Scientist: A histidine on a strand of this Actinomycetota thioesterase faces the CDR-H3 loop of an antibody Fv.

The target is: MGELAERMGVLWHVLTPEHSVASMPVEGNRQPVGLLHGGAHVVLAESMGSMAANLHAGQDRLAMGIEINASHSRSVRSGFVIATCDALHLGSTLATHEIVIRDEEGHRLSTVRMTNIIREAR

The starting Fv is: VH: QVQLVQSGAEVKKPGSSVKVSCKASGYSFSSYQFHWVRQAPGQGLEWIGVILPFIGNTAYNQKFKGRATITADKSTSTAYMELSSLRSEDTAVYYCARDVISEKDLLSVMGVWGQGTLVTVSS VL: QIQLTQSPSSLSASVGDRVTITCSASSSVYLFYWYQQKPGKAPKAWIYKTSTLLSGVPSRFSGSGSGTDYTLTISSLQPEDFATYYCQQRYGNLATFGGGTKVEIK

Predicted structure:
């Protein structure tokens, strides 16, 4: 997990290539008007998708992000969010994950899909 | 059923080091955080640090930075905590604890605990 | 690092009494927990997410709070509730326990 995710307060609850769960506080990650920054959702999701794909790729390969898309459908202003990352495809060349971010009550805030390409490490 | 079995009690001299082990059984070892928590006689709980074995990521209570080292061996499903430069105030029961995930919220809590390892530091 | 201060450090109460334990954080916290520990035993998770009881925890226990101030309440104290209770917070990978509150039955 990178330095940015640590500064954002990200906590991993479970981590596997197929399924992971993380949380992030709203405080410290707000946009100027006081809502959780849309970019913070994307950083959290990218971190989860990248980590899951690299664990799938293993020791001698690298997973590199080639596509991420996000749709933000609800805002949140306080507390924390919970993100789930689930594999849609774990292949030899491509790994695709869906990341859904919800508030404390389970309301969907963001839906993210991320694709990584897997290549030999040099 | 998840169980955590810790290594036995230790008696150590000031200035030495101790390494406590915590062997996990009955569940996937690498996917969940493992914590170390100590409790001096008659005192409260003190969190030492954590490891996520899948990636080896660690974090420590500032009080123990430089003295505590937490590691994991995935092949044996065992977490370790080493505390160096021991002092008499390090006399405590050292617990390992593993996160469990709530089904309702998918949030972690320290739900499985080892039996504790008494470490006594005396001259 | 975030500090948690529990109050009181100990209390004595009769069976049937309402007992309230408080926990104050040095700054706002979000993932908040309570643990029960009986003498000679490892702690048990009791409440997570501020107010959600772990499986098997009697409904006489409740948790509440937000920001910096949190409480654990036992609505009608029972003999088996004799224990020390610890609050805990988690932020990122870091965790902090409160100093504990020992509950004694008169």
């Amino acid at each position: 997990m990178g330095e940015l995710a640590e500064r954002m307060g990200v906590l991993w609850h479970v981590l596997t290539p197929e399924h992971s769960v993380a949380s992030m506080p709203v405080e410290g990650n707000r946009q100027p008007v006081g809502l959780l920054h849309g970019g913070a959702h994307v950083v959290l999701a990218e971190s989860m998708g990248s980590m899951a794909a690299n664990l799938h790729a293993g020791q001698d390969r690298l997973a590199m992000g080639i596509e991420i898309n996000a749709s933000h459908s609800r805002s949140v202003r306080s507390g924390f969010v919970i993100a789930t990352c689930d594999a849609l495809h774990l292949g030899s060349t491509l790994a695709t994950h869906e990341i859904v971010i919800r508030d404390e009550e389970g309301h969907r805030l963001s839906t993210v899909r991320m694709t990584n390409i897997i290549r030999e490490a040099r | 059923q998840v169980q955590l079995v810790q290594s036995g009690a230790e008696v150590k001299k000031p200035g030495s080091s101790v390494k406590v082990s915590c062997k996990a059984s009955g569940y996937s070892f690498s996917s969940y955080q493992f914590h170390w928590v100590r409790q001096a006689p008659g005192q409260g709980l003190e969190w030492i640090g954590v490891i996520l074995p899948f990636i080896g990521n660690t974090a420590y209570n500032q009080k123990f930075k430089g003295r505590a080292t937490i590691t994991a061996d995935k092949s044996t499903s065992t977490a370790y905590m080493e505390l160096s430069s021991l002092r008499s105030e390090d006399t405590a029961v050292y617990y390992c604890a593993r996160d469990v995930i709530s089904e309702k919220d998918l949030l972690s809590v320290m739900g499985v605990w080892g039996q504790g390892t008494l470490v006594t530091v005396s001259s | 690092q975030i500090q948690l201060t529990q109050s009181p450090s100990s209390l004595s109460a009769s069976v049937g009494d309402r007992v309230t334990i408080t926990c104050s954080a040095s700054s706002s916290v979000y993932l908040f927990y309570w643990y029960q520990q009986k003498p000679g035993k490892a702690p048990k998770a009791w409440i997570y997410k501020t107010s959600t009881l772990l499986s098997g925890v009697p409904s006489r226990f409740s948790g509440s709070g937000s920001g910096t101030d949190y409480t654990l309440t036992i609505s009608s104290l029972q003999p088996e509730d004799f224990a020390t209770y610890y609050c805990q917070q988690r932020y990122g990978n870091l965790a902090t326990f409160g100093g504990g509150t020992k509950v004694e039955i008169k």

Colleague: That is H13. Target residues have no prefix, while H: and L: mark the binder's heavy and light chains, each numbered sequentially. Every structure and outcome here comes from computation, not from an assay.

Scientist: Does H:S31→R + L:L31→N + L:R90→S hold the target more firmly than the start, our first reference?

Colleague: No, far less firmly, by prediction. In the reference, H:S31 forms a backbone hydrogen bond with L15, L:L31 rests on F80 and L:R90 on L11. The mutant has no reliable pose, so the cause is unclear.

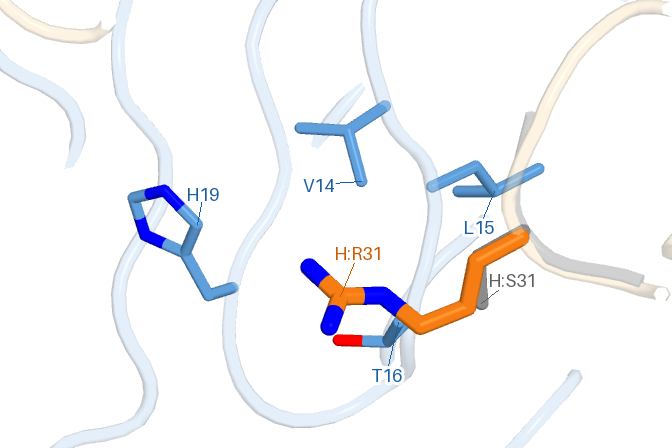
H:S31→R overlaid on the reference pose near V14, L15 and T16, with the old side chain gray, the new orange and target residues blue. Here and below, any dashes link polar atoms that lie close in one sampled model; some don't hold up in repeat predictions, and the text doesn't count them.

Scientist: Give me a call on H:I55→T + H:S108→Y + L:Y91→T: keep, cut or indifferent?

Colleague: Cut; predicted binding worsens sharply, with no dependable pose. H:I55 normally meets L15 and M51, H:S108 hydrogen-bonds to H13, and L:Y91 covers G9 and P25. The threonines may sacrifice packing, and tyrosine may crowd H13.

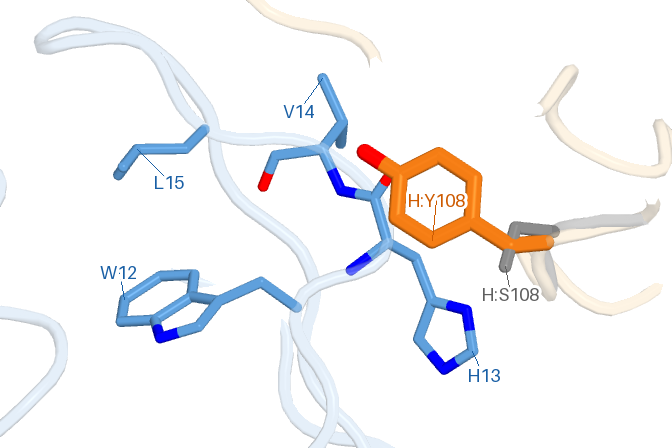
H:S108→Y overlaid on the reference pose beside W12, H13 and V14.

Scientist: With H:Q33→L + L:T52→N + L:L54→E, would the complex be more or less stable?

Colleague: Much less stable in the model, and its geometry is uncertain. H:Q33 only grazes L11 and W12, and neither CDR-L2 residue consistently touches the target, so the contacts don't explain this.

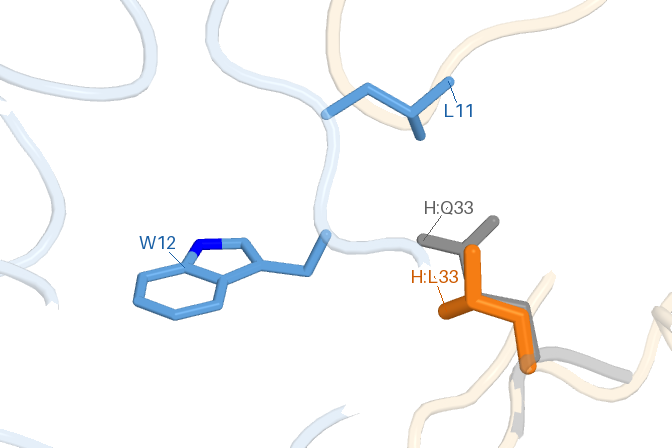
H:Q33→L near L11 and W12.

Scientist: Tell me plainly whether H:L106→K helps or harms.

Colleague: It helps predicted binding and becomes the reference. Both side chains lie against V21 from CDR-H3, while L:R90 loses its L11 contact. Lysine may preserve packing through its hydrocarbon stem while offering water a charged tip, though no new contact accounts for the gain.

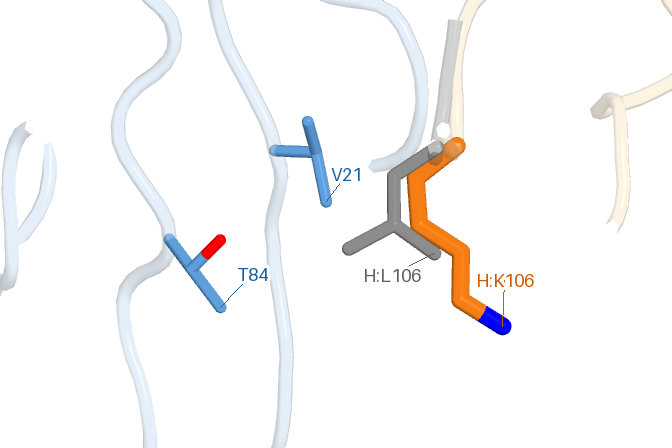
H:L106→K near V21 and T84.

Scientist: How does H:L52→F + L:G92→S affect recognition?

Colleague: Predicted recognition improves, and both carry forward. In CDR-H2, phenylalanine retains W12 and L15 and also reaches M1. In CDR-L3, serine exchanges glycine's bond to G9 for one to the E6 backbone. Elsewhere, hydrogen bonds appear from H:Q33 to H13, L:S28 to E27 and L:Y30 to S23, while H:S31 releases L15 and H:Y32 leaves V14. The interface seems to resettle, and neither mutation alone can be credited.

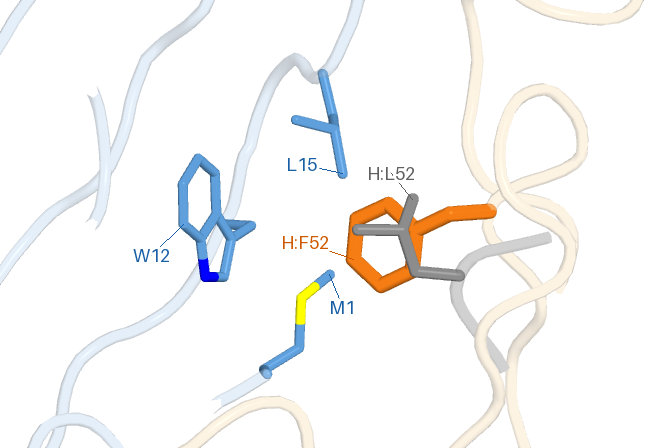
H:L52→F with M1, W12 and L15.

Scientist: Say what H:L107→Y + H:S108→G + L:S92→T does to the interaction.

Colleague: It greatly loosens the modelled interaction, leaving no trustworthy pose. H:L107 fits against H13, F80 and I82, where tyrosine may be too large. Glycine removes the hydroxyl beside H13, and threonine adds a branch beside E6. Any could contribute.

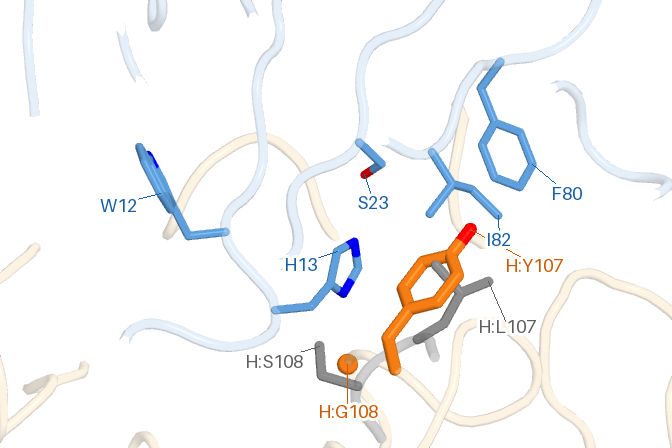
H:L107→Y + H:S108→G overlaid on the reference pose near H13, F80 and I82.

Scientist: Does H:S31→D + H:Q33→N + H:F54→A leave the target more firmly bound?

Colleague: Yes, more firmly by prediction, making this the reference. In CDR-H1, aspartate settles against T16, which serine only brushed, and asparagine keeps the bond to the H13 backbone but drops that to W12. Alanine gives up the ring's packing on P17 and L55. Shorter side chains may let the loops sit better, but the contacts don't clearly explain the gain.

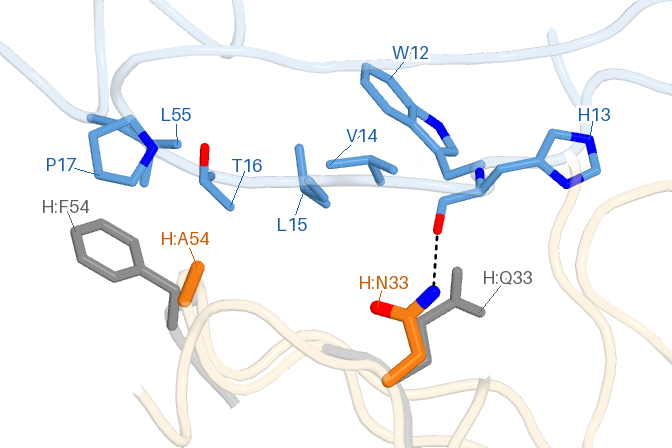
H:F54→A + H:Q33→N with W12, H13, P17 and L55.

Scientist: Keep, cut or indifferent for H:K106→N + L:K49→R?

Colleague: Indifferent; computed binding is flat, so the reference stays. Asparagine still meets V21 and arginine still meets F80. Perhaps H:106 benefits from polarity more than from positive charge itself.

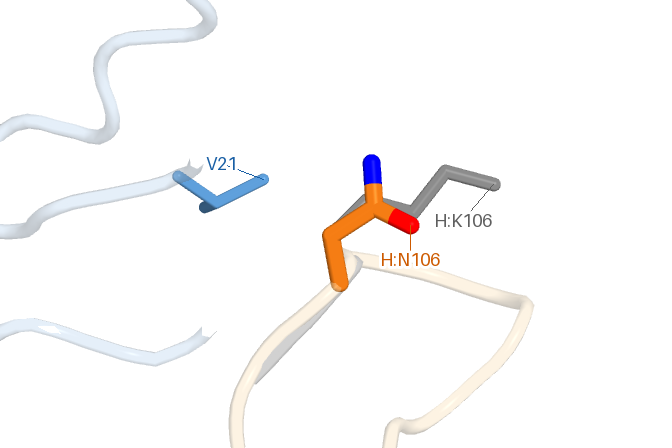
H:K106→N beside V21.

Scientist: If H:A54→R + L:S28→Y + L:Y30→F went in, would stability rise or fall?

Colleague: Predicted stability falls steeply. Arginine reaches L55, but in CDR-L1, L:Y28 replaces a hydrogen bond to E27 with packing. L:F30 still covers M24, P25 and F80, yet loses the bonds to G9 and S23. Those polar losses are plausible causes, though not isolated here.

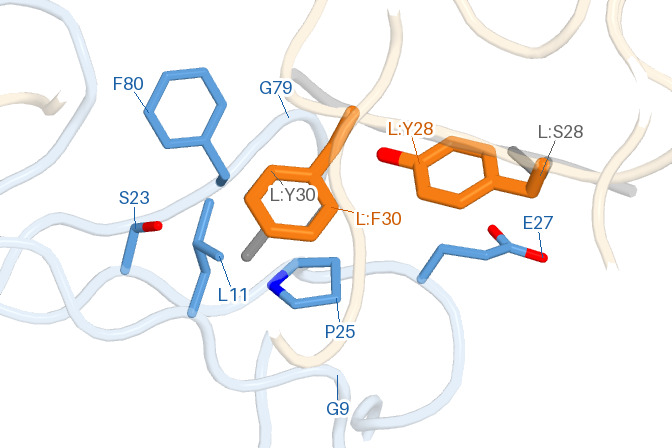
L:Y30→F + L:S28→Y with G9, S23, P25, E27 and F80.

Scientist: Does L:S92→L help or harm?

Colleague: It harms predicted binding badly. Leucine touches E6 and G9 but loses serine's hydrogen bond to the E6 backbone. H:F52 also slips off L15, and L:Y91 off P25, suggesting that a bulky hydrophobic group here disturbs the wider fit.

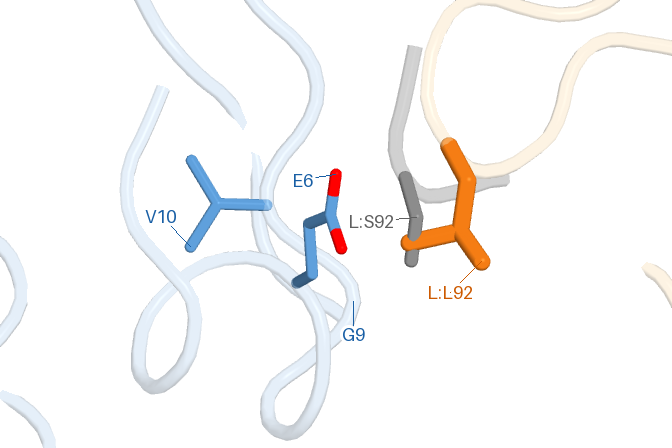
L:S92→L near E6, G9 and V10.

Scientist: Help me understand what H:F52→Y + H:S108→G + L:S92→R does to recognition.

Colleague: Modelled recognition suffers severely, and no convincing pose emerges. The mutations add a hydroxyl by W12 and L15, remove one by H13, and put a long cation by E6. Whatever attraction arginine offers that glutamate, it doesn't rescue the combination.

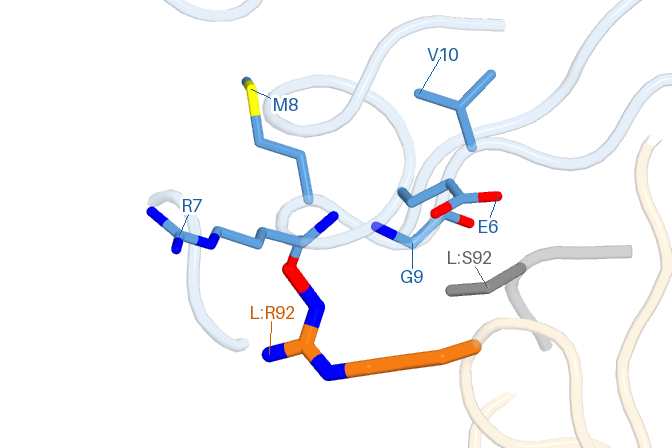
L:S92→R near E6, R7 and G9.

Scientist: What does H:S30→G + H:L107→I + H:S108→T do to the interaction?

Colleague: Nothing notable; the predicted interaction holds and the reference is unchanged. H:30 is peripheral either way. Isoleucine keeps H13 and I82 but loses F80, while threonine preserves serine's hydrogen bonding to H13, probably because it too is small and carries a hydroxyl.

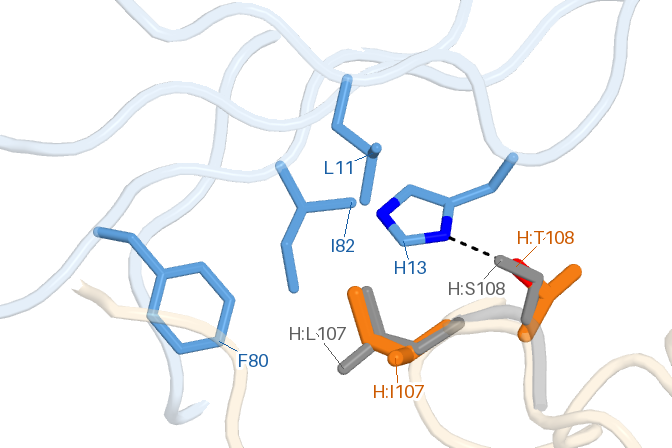
H:L107→I + H:S108→T with H13, F80 and I82.

Scientist: Is the target held more firmly with H:S108→N + L:Y33→I?

Colleague: No, far less firmly in the prediction, which cannot place the binder reliably. Both sites adjoin H13: H:S108 bonds to it and L:Y33 skims it. An amide may have unsuitable reach, or the lost ring may support the loops.

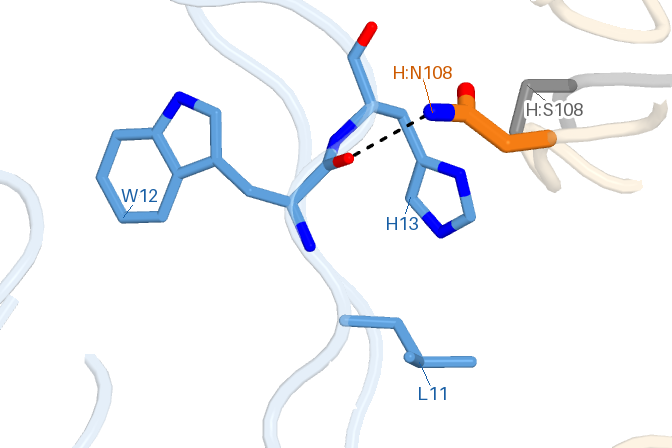
H:S108→N beside L11, W12 and H13.

Scientist: What is your call on L:Y30→Q?

Colleague: Cut; computed binding worsens. Glutamine still hydrogen-bonds to G9 and S23, and bonds to the M24 backbone, but loses P25 packing and the S23 backbone bond. Its flexible chain seems an incomplete substitute for a flat ring.

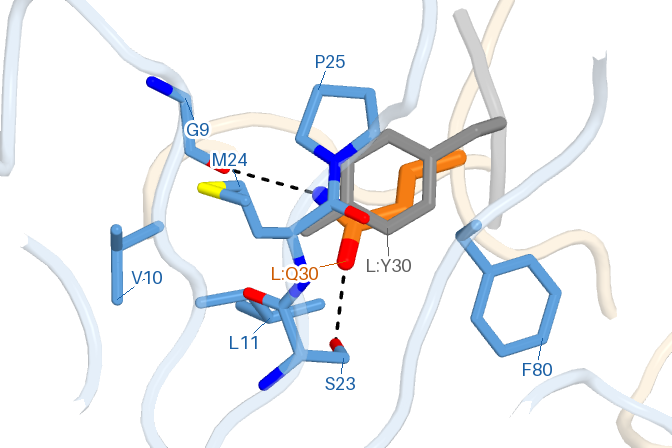
L:Y30→Q with G9, S23, M24, P25 and F80.

Scientist: Would L:R90→Y make the complex more or less stable?

Colleague: Far less stable, as modelled. Both residues lean on L11 from CDR-L3, so the target contacts offer no explanation. Arginine's charge or shape might matter within the antibody itself.

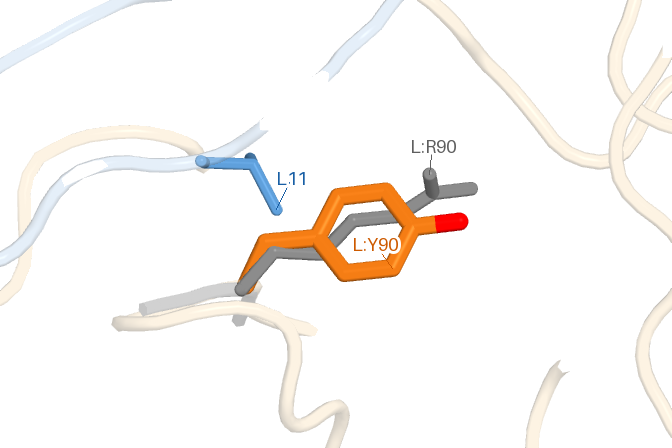
L:R90→Y beside L11.

Scientist: Plainly, does L:Y33→K + L:Y91→R help or harm?

Colleague: It harms expected binding. Lysine loses the faint H13 contact. Arginine keeps G9 and bonds to the E27 backbone but leaves P25, and L:S92 loses its bond to E6. The new bond apparently doesn't repay those losses.

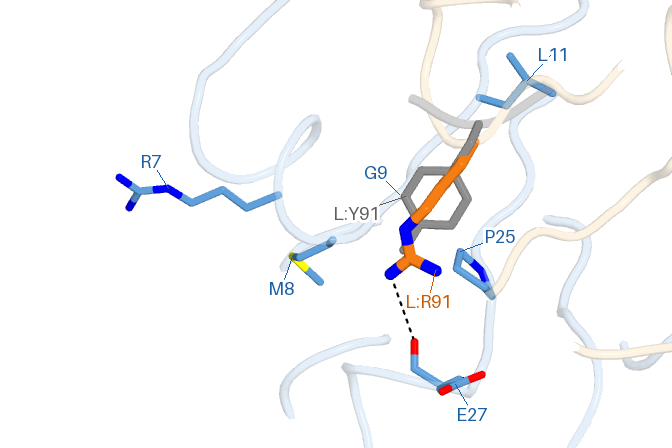
L:Y91→R with G9, P25 and E27.

Scientist: Which design comes out best overall?

Colleague: The one carrying H:S31→D + H:Q33→N + H:L52→F + H:F54→A + H:L106→K + L:G92→S, predicted to bind far better than the start.

Its sequence is: VH: QVQLVQSGAEVKKPGSSVKVSCKASGYSFSDYNFHWVRQAPGQGLEWIGVIFPAIGNTAYNQKFKGRATITADKSTSTAYMELSSLRSEDTAVYYCARDVISEKDKLSVMGVWGQGTLVTVSS VL: QIQLTQSPSSLSASVGDRVTITCSASSSVYLFYWYQQKPGKAPKAWIYKTSTLLSGVPSRFSGSGSGTDYTLTISSLQPEDFATYYCQQRYSNLATFGGGTKVEIK

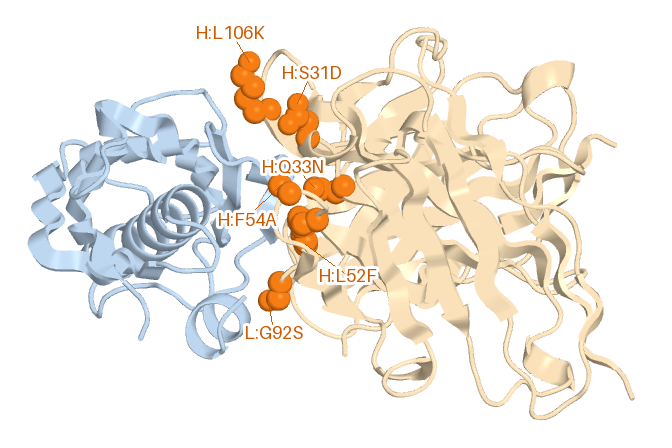
The final complex, with the target pale blue, the binder pale orange and side chains changed from the start as orange spheres.

Scientist: So what does this target want from a binder?

Colleague: The predictions favor hydrogen bonds to H13, from serine or threonine at H:108 and an amide at H:33, surrounded by hydrophobic packing. H:F52 covers W12 and L15, H:I55 meets L15, M51 and L55, and an aliphatic H:107 rests on H13 and I82. Beside V21, H:106 does better polar, and H:54 can do without a ring.

On the light chain, they favor tyrosine at L:30, combining packing on P25 and F80 with bonds to G9 and S23. They also favor serine at L:92 against E6, arginine at L:90 by L11 and, less certainly, tyrosine at L:91. Single mutations argue against glutamine at L:30, tyrosine at L:90 and leucine at L:92. Glycine, asparagine and tyrosine at H:108 also look best avoided, though that evidence comes only from combined mutations.